Researcher: What is the target?

Modeller: An addiction module antitoxin from an unclassified Rhizobium, possibly just one domain of it.

Researcher: We begin with an 86-residue minibinder.

Target: MTTVSRFDASEFLDDDDLVAEYLTAAMEDDNPDVFIAALGDVAKARGMTEIARASGLGRESLYKSLRGGSKARFETLHKIVNTLGLKMTIVADRPTP

Starting binder: RNLSYPPSGNPKDEQKQVIEILKEVEDYDDEDAKLLKKSLRFLLVVLKVLDEEEDEEEKEELNYVAKPIRKVVKRNVEKFVEKLAQ

This is the structural model for those sequences.
């Protein structure tokens, strides 16, 4: 079983501005597993038990959904992001002249 | 001297680049500089772990983490350089 990163990112991921930039950058990757892994890092830094409780997801379901290579539904990921106190925003991709 | 962050395939060279940028921005303490420094420190930790990891499966997972933080660093360096040019 593959787990979220072995390093301790909690020092960096308690900063909402950094978290927002980190998750935004991860969402831009063509591989959706990049975003899922990044969201898992943030969730672990904030507390998996508390996020499971606040989101209404079972703890095992939450852990499985945030594992790299998972096929988590967008509904699930959206619920987790909102539970973290974050909002998703879509912006037009600016063409380069 | 050019404050930019071109990605490198060699984690040791990339670590040196991150450290050099940290030195260049250490005396700034505005909010943009604080965020840049924190993102640089985050990336440095990831690069050190990548350099030490021998298991290919673990390295692939670490690269999932490294990709978005590299983008964050690159964007914040560009923002910082643009402010200095004002």
């Amino acid at each position: 079983m593959t787990t979220v990163s072995r390093f301790d990112a909690s020092e960096f991921l308690d900063d909402d501005d950094l978290v927002a930039e980190y998750l935004t950058a991860a969402m831009e990757d063509d591989n959706p597993d990049v975003f899922i892994a990044a969201l898992g890092d943030v969730a672990k830094a904030r507390g998996m038990t508390e996020i499971a409780r606040a989101s209404g997801l079972g703890r095992e379901s939450l852990y499985k959904s945030l594992r790299g290579g998972s096929k988590a539904r967008f509904e699930t990921l959206h619920k987790i992001v909102n539970t973290l106190g974050l909002k998703m925003t879509i912006v037009a991709d600016r063409p380069t002249p | 001297r050019n404050l930019s962050y071109p990605p490198s395939g060699n984690p040791k060279d990339e670590q040196k680049q991150v450290i050099e940028i940290l030195k260049e921005v250490e005396d700034y303490d505005d909010e943009d500089a604080k965020l840049l420094k924190k993102s640089l420190r985050f990336l440095l930790v990831v690069l050190k772990v990548l350099d030490e990891e021998e298991d290919e499966e673990e390295k692939e997972e670490l690269n999932y983490v490294a990709k978005p933080i590299r983008k964050v660093v690159k964007r914040n360096v560009e923002k910082f350089v643009e402010k200095l040019a004002q």

Where does it sit?

Modeller: Its second and third helices lie against the target's N-terminal loop and the helices that follow. That site mixes hydrophobic residues, including F7, F12, L18, Y22 and V34, with acidic ones such as D15, E21, E28 and D29. All structures and binding changes here are computed predictions, not measurements.

Researcher: Take the binder changes V49→I and K79→E. Better, worse or a tie?

Modeller: A predicted tie. In helix 2, I49 rests against the target's F7 as valine does. In helix 3, K79 only grazes the target's E21, so reversing its charge sacrifices little. A salt bridge also appears between binder E53 and target R6, with no net benefit. The starting design remains the baseline.

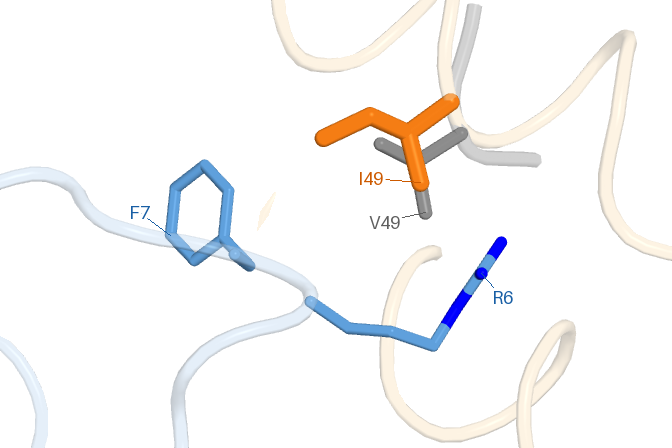
V49→I beside target R6 and F7, with the old side chain gray, the new one orange and target residues blue. These views use one predicted model apiece and draw its polar contacts as dashes; the discussion ignores those that don't recur across predictions.

Researcher: How do K38→F and P68→Y change affinity?

Modeller: They probably lower it sharply, and the model cannot place this variant reliably. In the baseline, K38 pairs with the target's D15 and touches F12 and L18, while P68 nestles among target Y22, A25, A26 and V34. Lost charge pairing or crowding could be responsible, but the two changes can't be separated here.

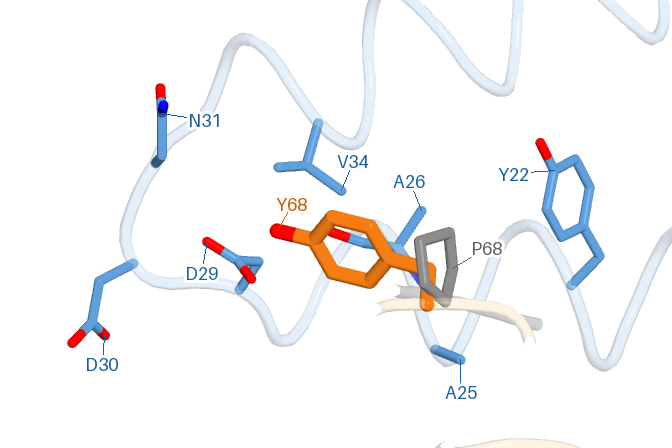
P68→Y laid onto the earlier design's pose, with target Y22, A25, A26 and V34 among the neighbours.

Researcher: Do R41→V and K79→Y improve binding?

Modeller: No, they're predicted to be roughly neutral. Valine keeps the arginine's contact with target F12, which suggests that contact needs no charge. Y79 finds no lasting partner. The baseline stands.

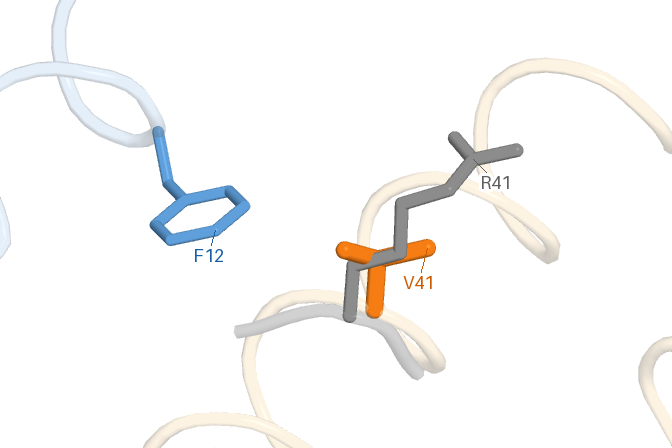
R41→V next to target F12.

Researcher: What is the impact of V65→I and K67→R, both in helix 3?

Modeller: Negligible, most likely. The longer I65 reaches target F7 and D41, and R67 preserves the lysine's salt bridge to D29. Binder Y64 adds a hydrogen bond to target N31. These extra contacts bring no clear predicted gain, so neither change is kept.

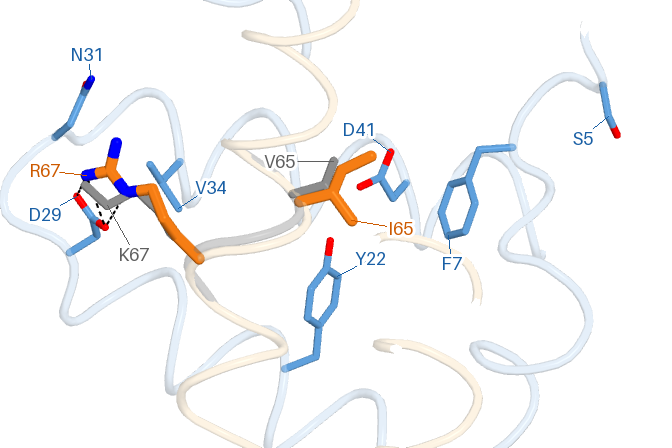
V65→I and K67→R, with target residues including F7, D29 and D41.

Researcher: How do V46→P and A66→I alter recognition of the target?

Modeller: Recognition is predicted to improve. P46, in helix 2, lies against target F7 as valine does, and position 66 in helix 3 stays off the target. Elsewhere, binder F42 gains contact with L18, and binder Y64 hydrogen-bonds to the backbone of V34. Proline tends to bend a helix, so the binder may seat differently, but neither change can be credited alone. Both enter the baseline.

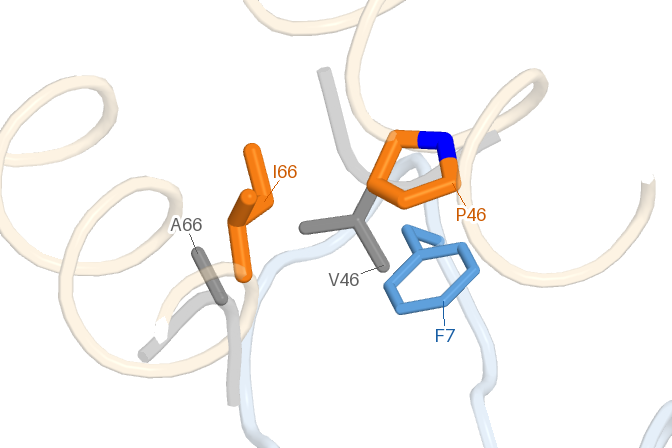
V46→P and A66→I, shown with target F7.

Researcher: What happens to binding with F42→V and E58→Y?

Modeller: It is expected to decrease. F42 reaches from helix 2 into a hydrophobic patch of target F7, A9, F12, L13, L18 and Y22, whereas valine reaches only F12. Y58 gains contact with target R6 and a hydrogen bond to the F7 backbone. My inference is that these can't make up for the missing ring.

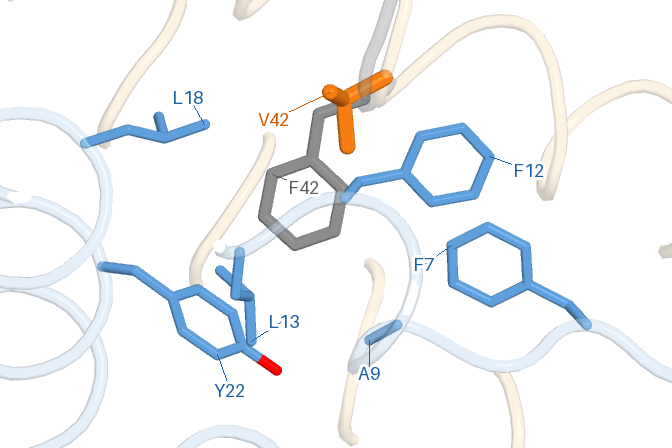
F42→V amid target F7, A9, F12, L13, L18 and Y22.

Researcher: And P68→Y alone: better, worse or a tie?

Modeller: Worse, by prediction. Tyrosine still meets target A25, A26 and V34 but loses Y22, and the neighbouring binder Y64 loses its contact with D33 and its bond to the V34 backbone. This shallow spot seems to suit compact proline better than a large ring.

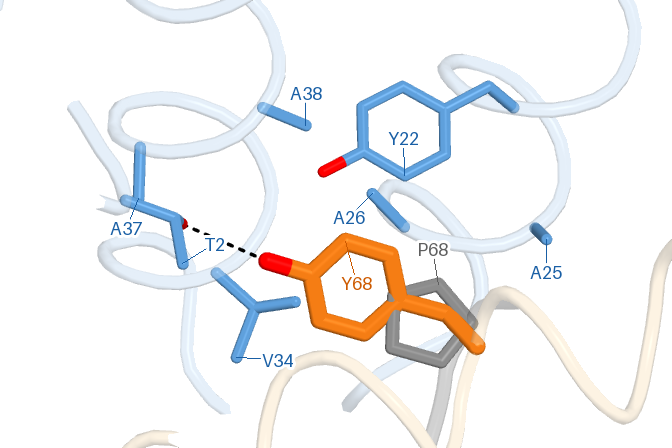
P68→Y near target Y22, A25, A26 and V34.

Researcher: How does E52→Y change affinity?

Modeller: It probably leaves it unchanged. Helix 2 loses a salt bridge to target R6, and tyrosine makes no stable replacement contact. Binder L62 gains target F7 while binder Y64 loosens. The bridge looks dispensable, though the baseline keeps E52.

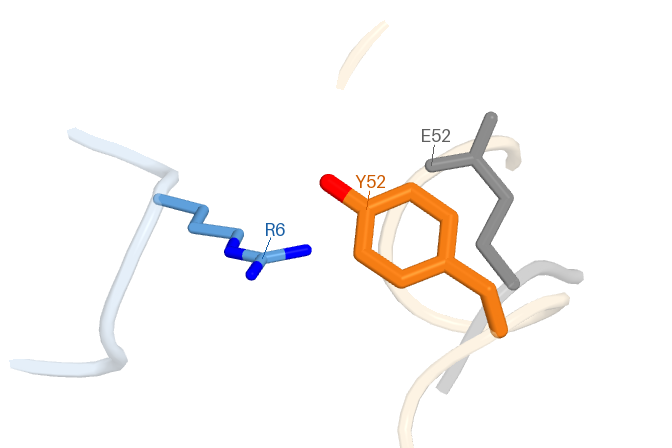
E52→Y beside target R6.

Researcher: Does L35→E improve binding?

Modeller: No, the prediction is weaker binding. L35, in helix 2, lies against target D17 and L18. Glutamate gives up that packing and brings a negative charge close to target E21, which also loses its hydrogen bond from binder N76. Repulsion and lost hydrophobic contact plausibly both contribute.

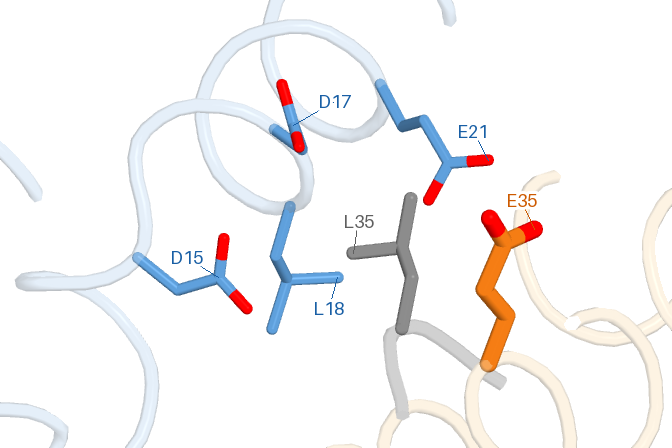
L35→E with target D15, D17, L18 and E21.

Researcher: How would you describe the impact of S39→W and Y64→F?

Modeller: Negative, most likely. Serine only brushes target L18, while tryptophan spreads over L18, E21 and Y22. But binder L35 then loses D17 and L18, and binder K38 loses its packing on D15, so the big ring may be displacing its helix 2 neighbours. F64 still touches target D33 and V34 but has no hydroxyl to bond with their backbone. Either change could contribute.

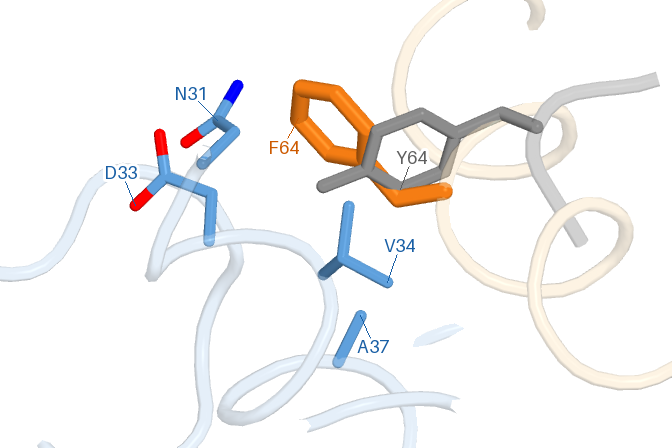
Y64→F near target N31, D33, V34 and A37.

Researcher: What do F42→N and K71→R do to recognition?

Modeller: It worsens greatly in the prediction, with no dependable bound arrangement. K71, in helix 3, touches target A25 and pairs with E28, and arginine retains its charge. Asparagine, though, puts a small polar group where F42 fills the hydrophobic patch. That makes it the likelier cause, in line with the F42→V variant, although neither is tested alone.

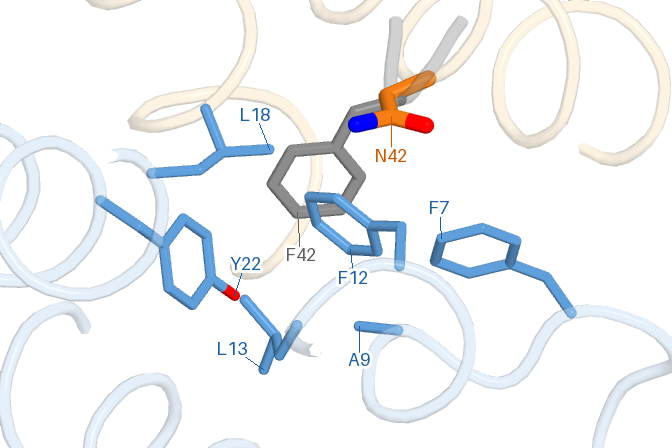
F42→N with target F7, A9, F12, L13, L18 and Y22.

Researcher: Suppose K38→W and E58→G go in. What happens to binding?

Modeller: The model expects it to fall. W38 contacts target F12 and L18 and hydrogen-bonds to the F12 backbone, but forfeits the salt bridge to D15. Binder L35 and F42 also lose some packing. Position 58 is only faintly in contact before and after, though glycine could loosen helix 3. Both variants with an aromatic at 38 fare worse, which hints that lysine suits it, but each carries a second change.

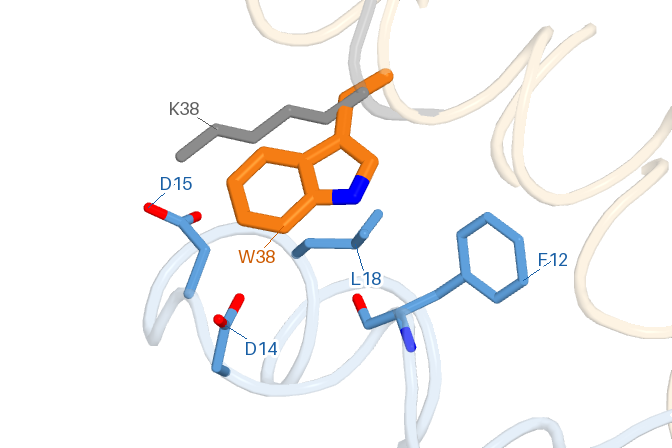
K38→W beside target F12, D14, D15 and L18.

Researcher: Is Y64→L better, worse or a tie?

Modeller: A computed tie. Leucine loses the backbone hydrogen bonds to target D33 and V34 and only skims them, while binder V65 picks up target A37. So those bonds seem optional, which points more toward S39→W in the earlier pair. The baseline retains Y64.

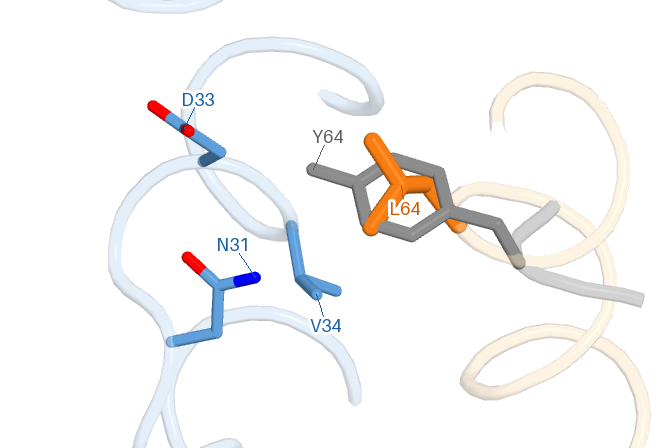
Y64→L near target N31, D33 and V34.

Researcher: What does V65→G do to affinity?

Modeller: Probably little. Glycine drops the contacts with target T2 and F7, and binder Y64 loosens too. Isoleucine and glycine variants both tie, so side-chain size appears to matter little here. V65 stays.

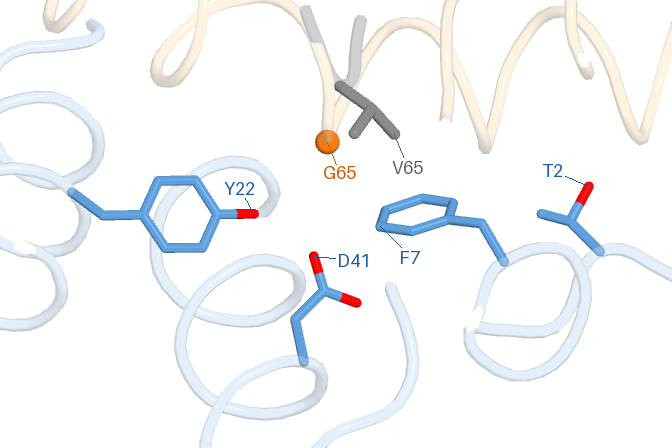
V65→G with target T2, F7, Y22 and D41.

Researcher: Do K67→W and V72→K improve binding?

Modeller: No, predicted binding is far worse, and the model finds no convincing placement. Tryptophan cannot keep the salt bridge from K67 to target D29. V72, also in helix 3, fits against target E21 and Y22, where a long, charged lysine may be hard to accommodate despite the nearby acid. Either or both could be the cause.

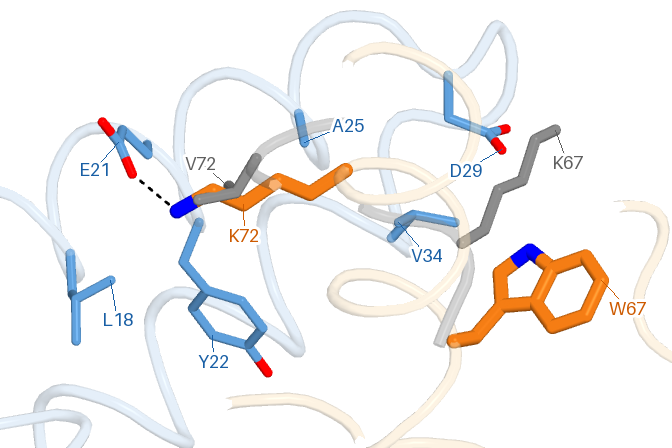
K67→W and V72→K, with target residues including E21, Y22 and D29.

Researcher: What is the impact of E52→N and V72→I?

Modeller: Most likely negative. N52 loses the bridge to target R6, but the E52→Y variant tolerates that, so suspicion leans toward I72. It touches target E21 and Y22 just as valine does, while binder L35 loses D17 and binder V49 loses R6. Extra bulk may shift the fit, but the contacts don't settle it.

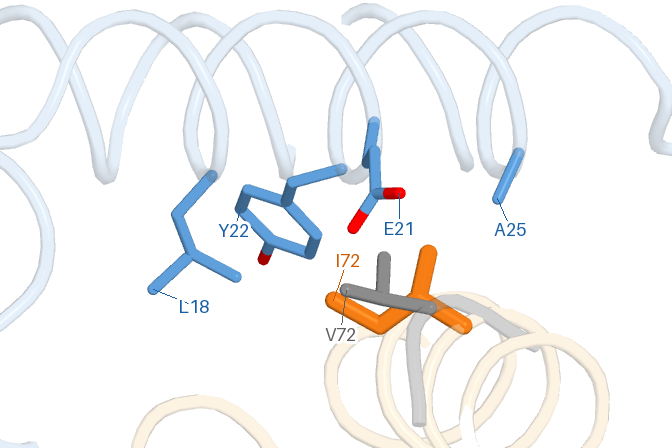
V72→I against target L18, E21, Y22 and A25.

Researcher: How does E53→T alter recognition?

Modeller: The prediction is that it improves. In the loop after helix 2, glutamate has no steady partner, and threonine only grazes target R6. The gains lie in helix 3: binder E58 meets target V4, L62 meets F7 and V65 meets A9. Binder F42 loses L18, and Y64 its bond to the V34 backbone. The effect looks indirect, perhaps a resettling against the target's N-terminal stretch. This change is kept.

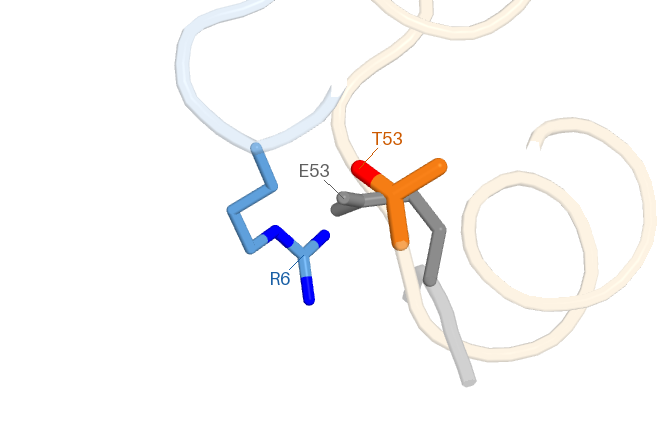
E53→T beside target R6.

Researcher: Which design is best overall?

Modeller: The one carrying V46→P, A66→I and E53→T. It has a confidently modelled interface and is predicted to bind better than the start.

Final binder: RNLSYPPSGNPKDEQKQVIEILKEVEDYDDEDAKLLKKSLRFLLVPLKVLDETEDEEEKEELNYVIKPIRKVVKRNVEKFVEKLAQ

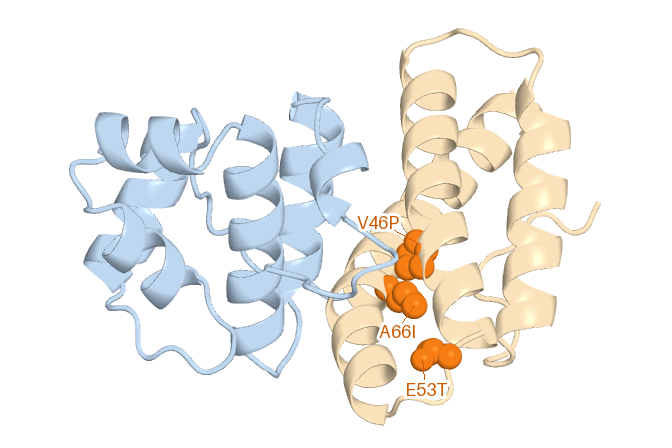
The final complex, target pale blue and binder pale orange, with side chains that differ from the start as orange spheres.

Researcher: What does this target want from a binder?

Modeller: The predictions favor a large hydrophobic side chain at binder position 42, phenylalanine here, facing the patch around target F7, F12 and Y22. They favor leucine at 35 against L18, compact proline at 68 against Y22, A25, A26 and V34 and, less certainly, valine at 72. Around that core, the best design sets positive residues against the target's acids: K38 with D15, K67 with D29, and K71 and R75 with E28. It also holds P46 and I66, supported only as a pair, and T53 in the loop.

Positions 41, 49, 64, 65 and 79 look tolerant of the changes tried. The predictions argue against an acid at 35 and tyrosine at 68. From paired changes, they also caution against a small or polar residue at 42 and bulky rings at 38, 39 or 67, even where those rings add contacts.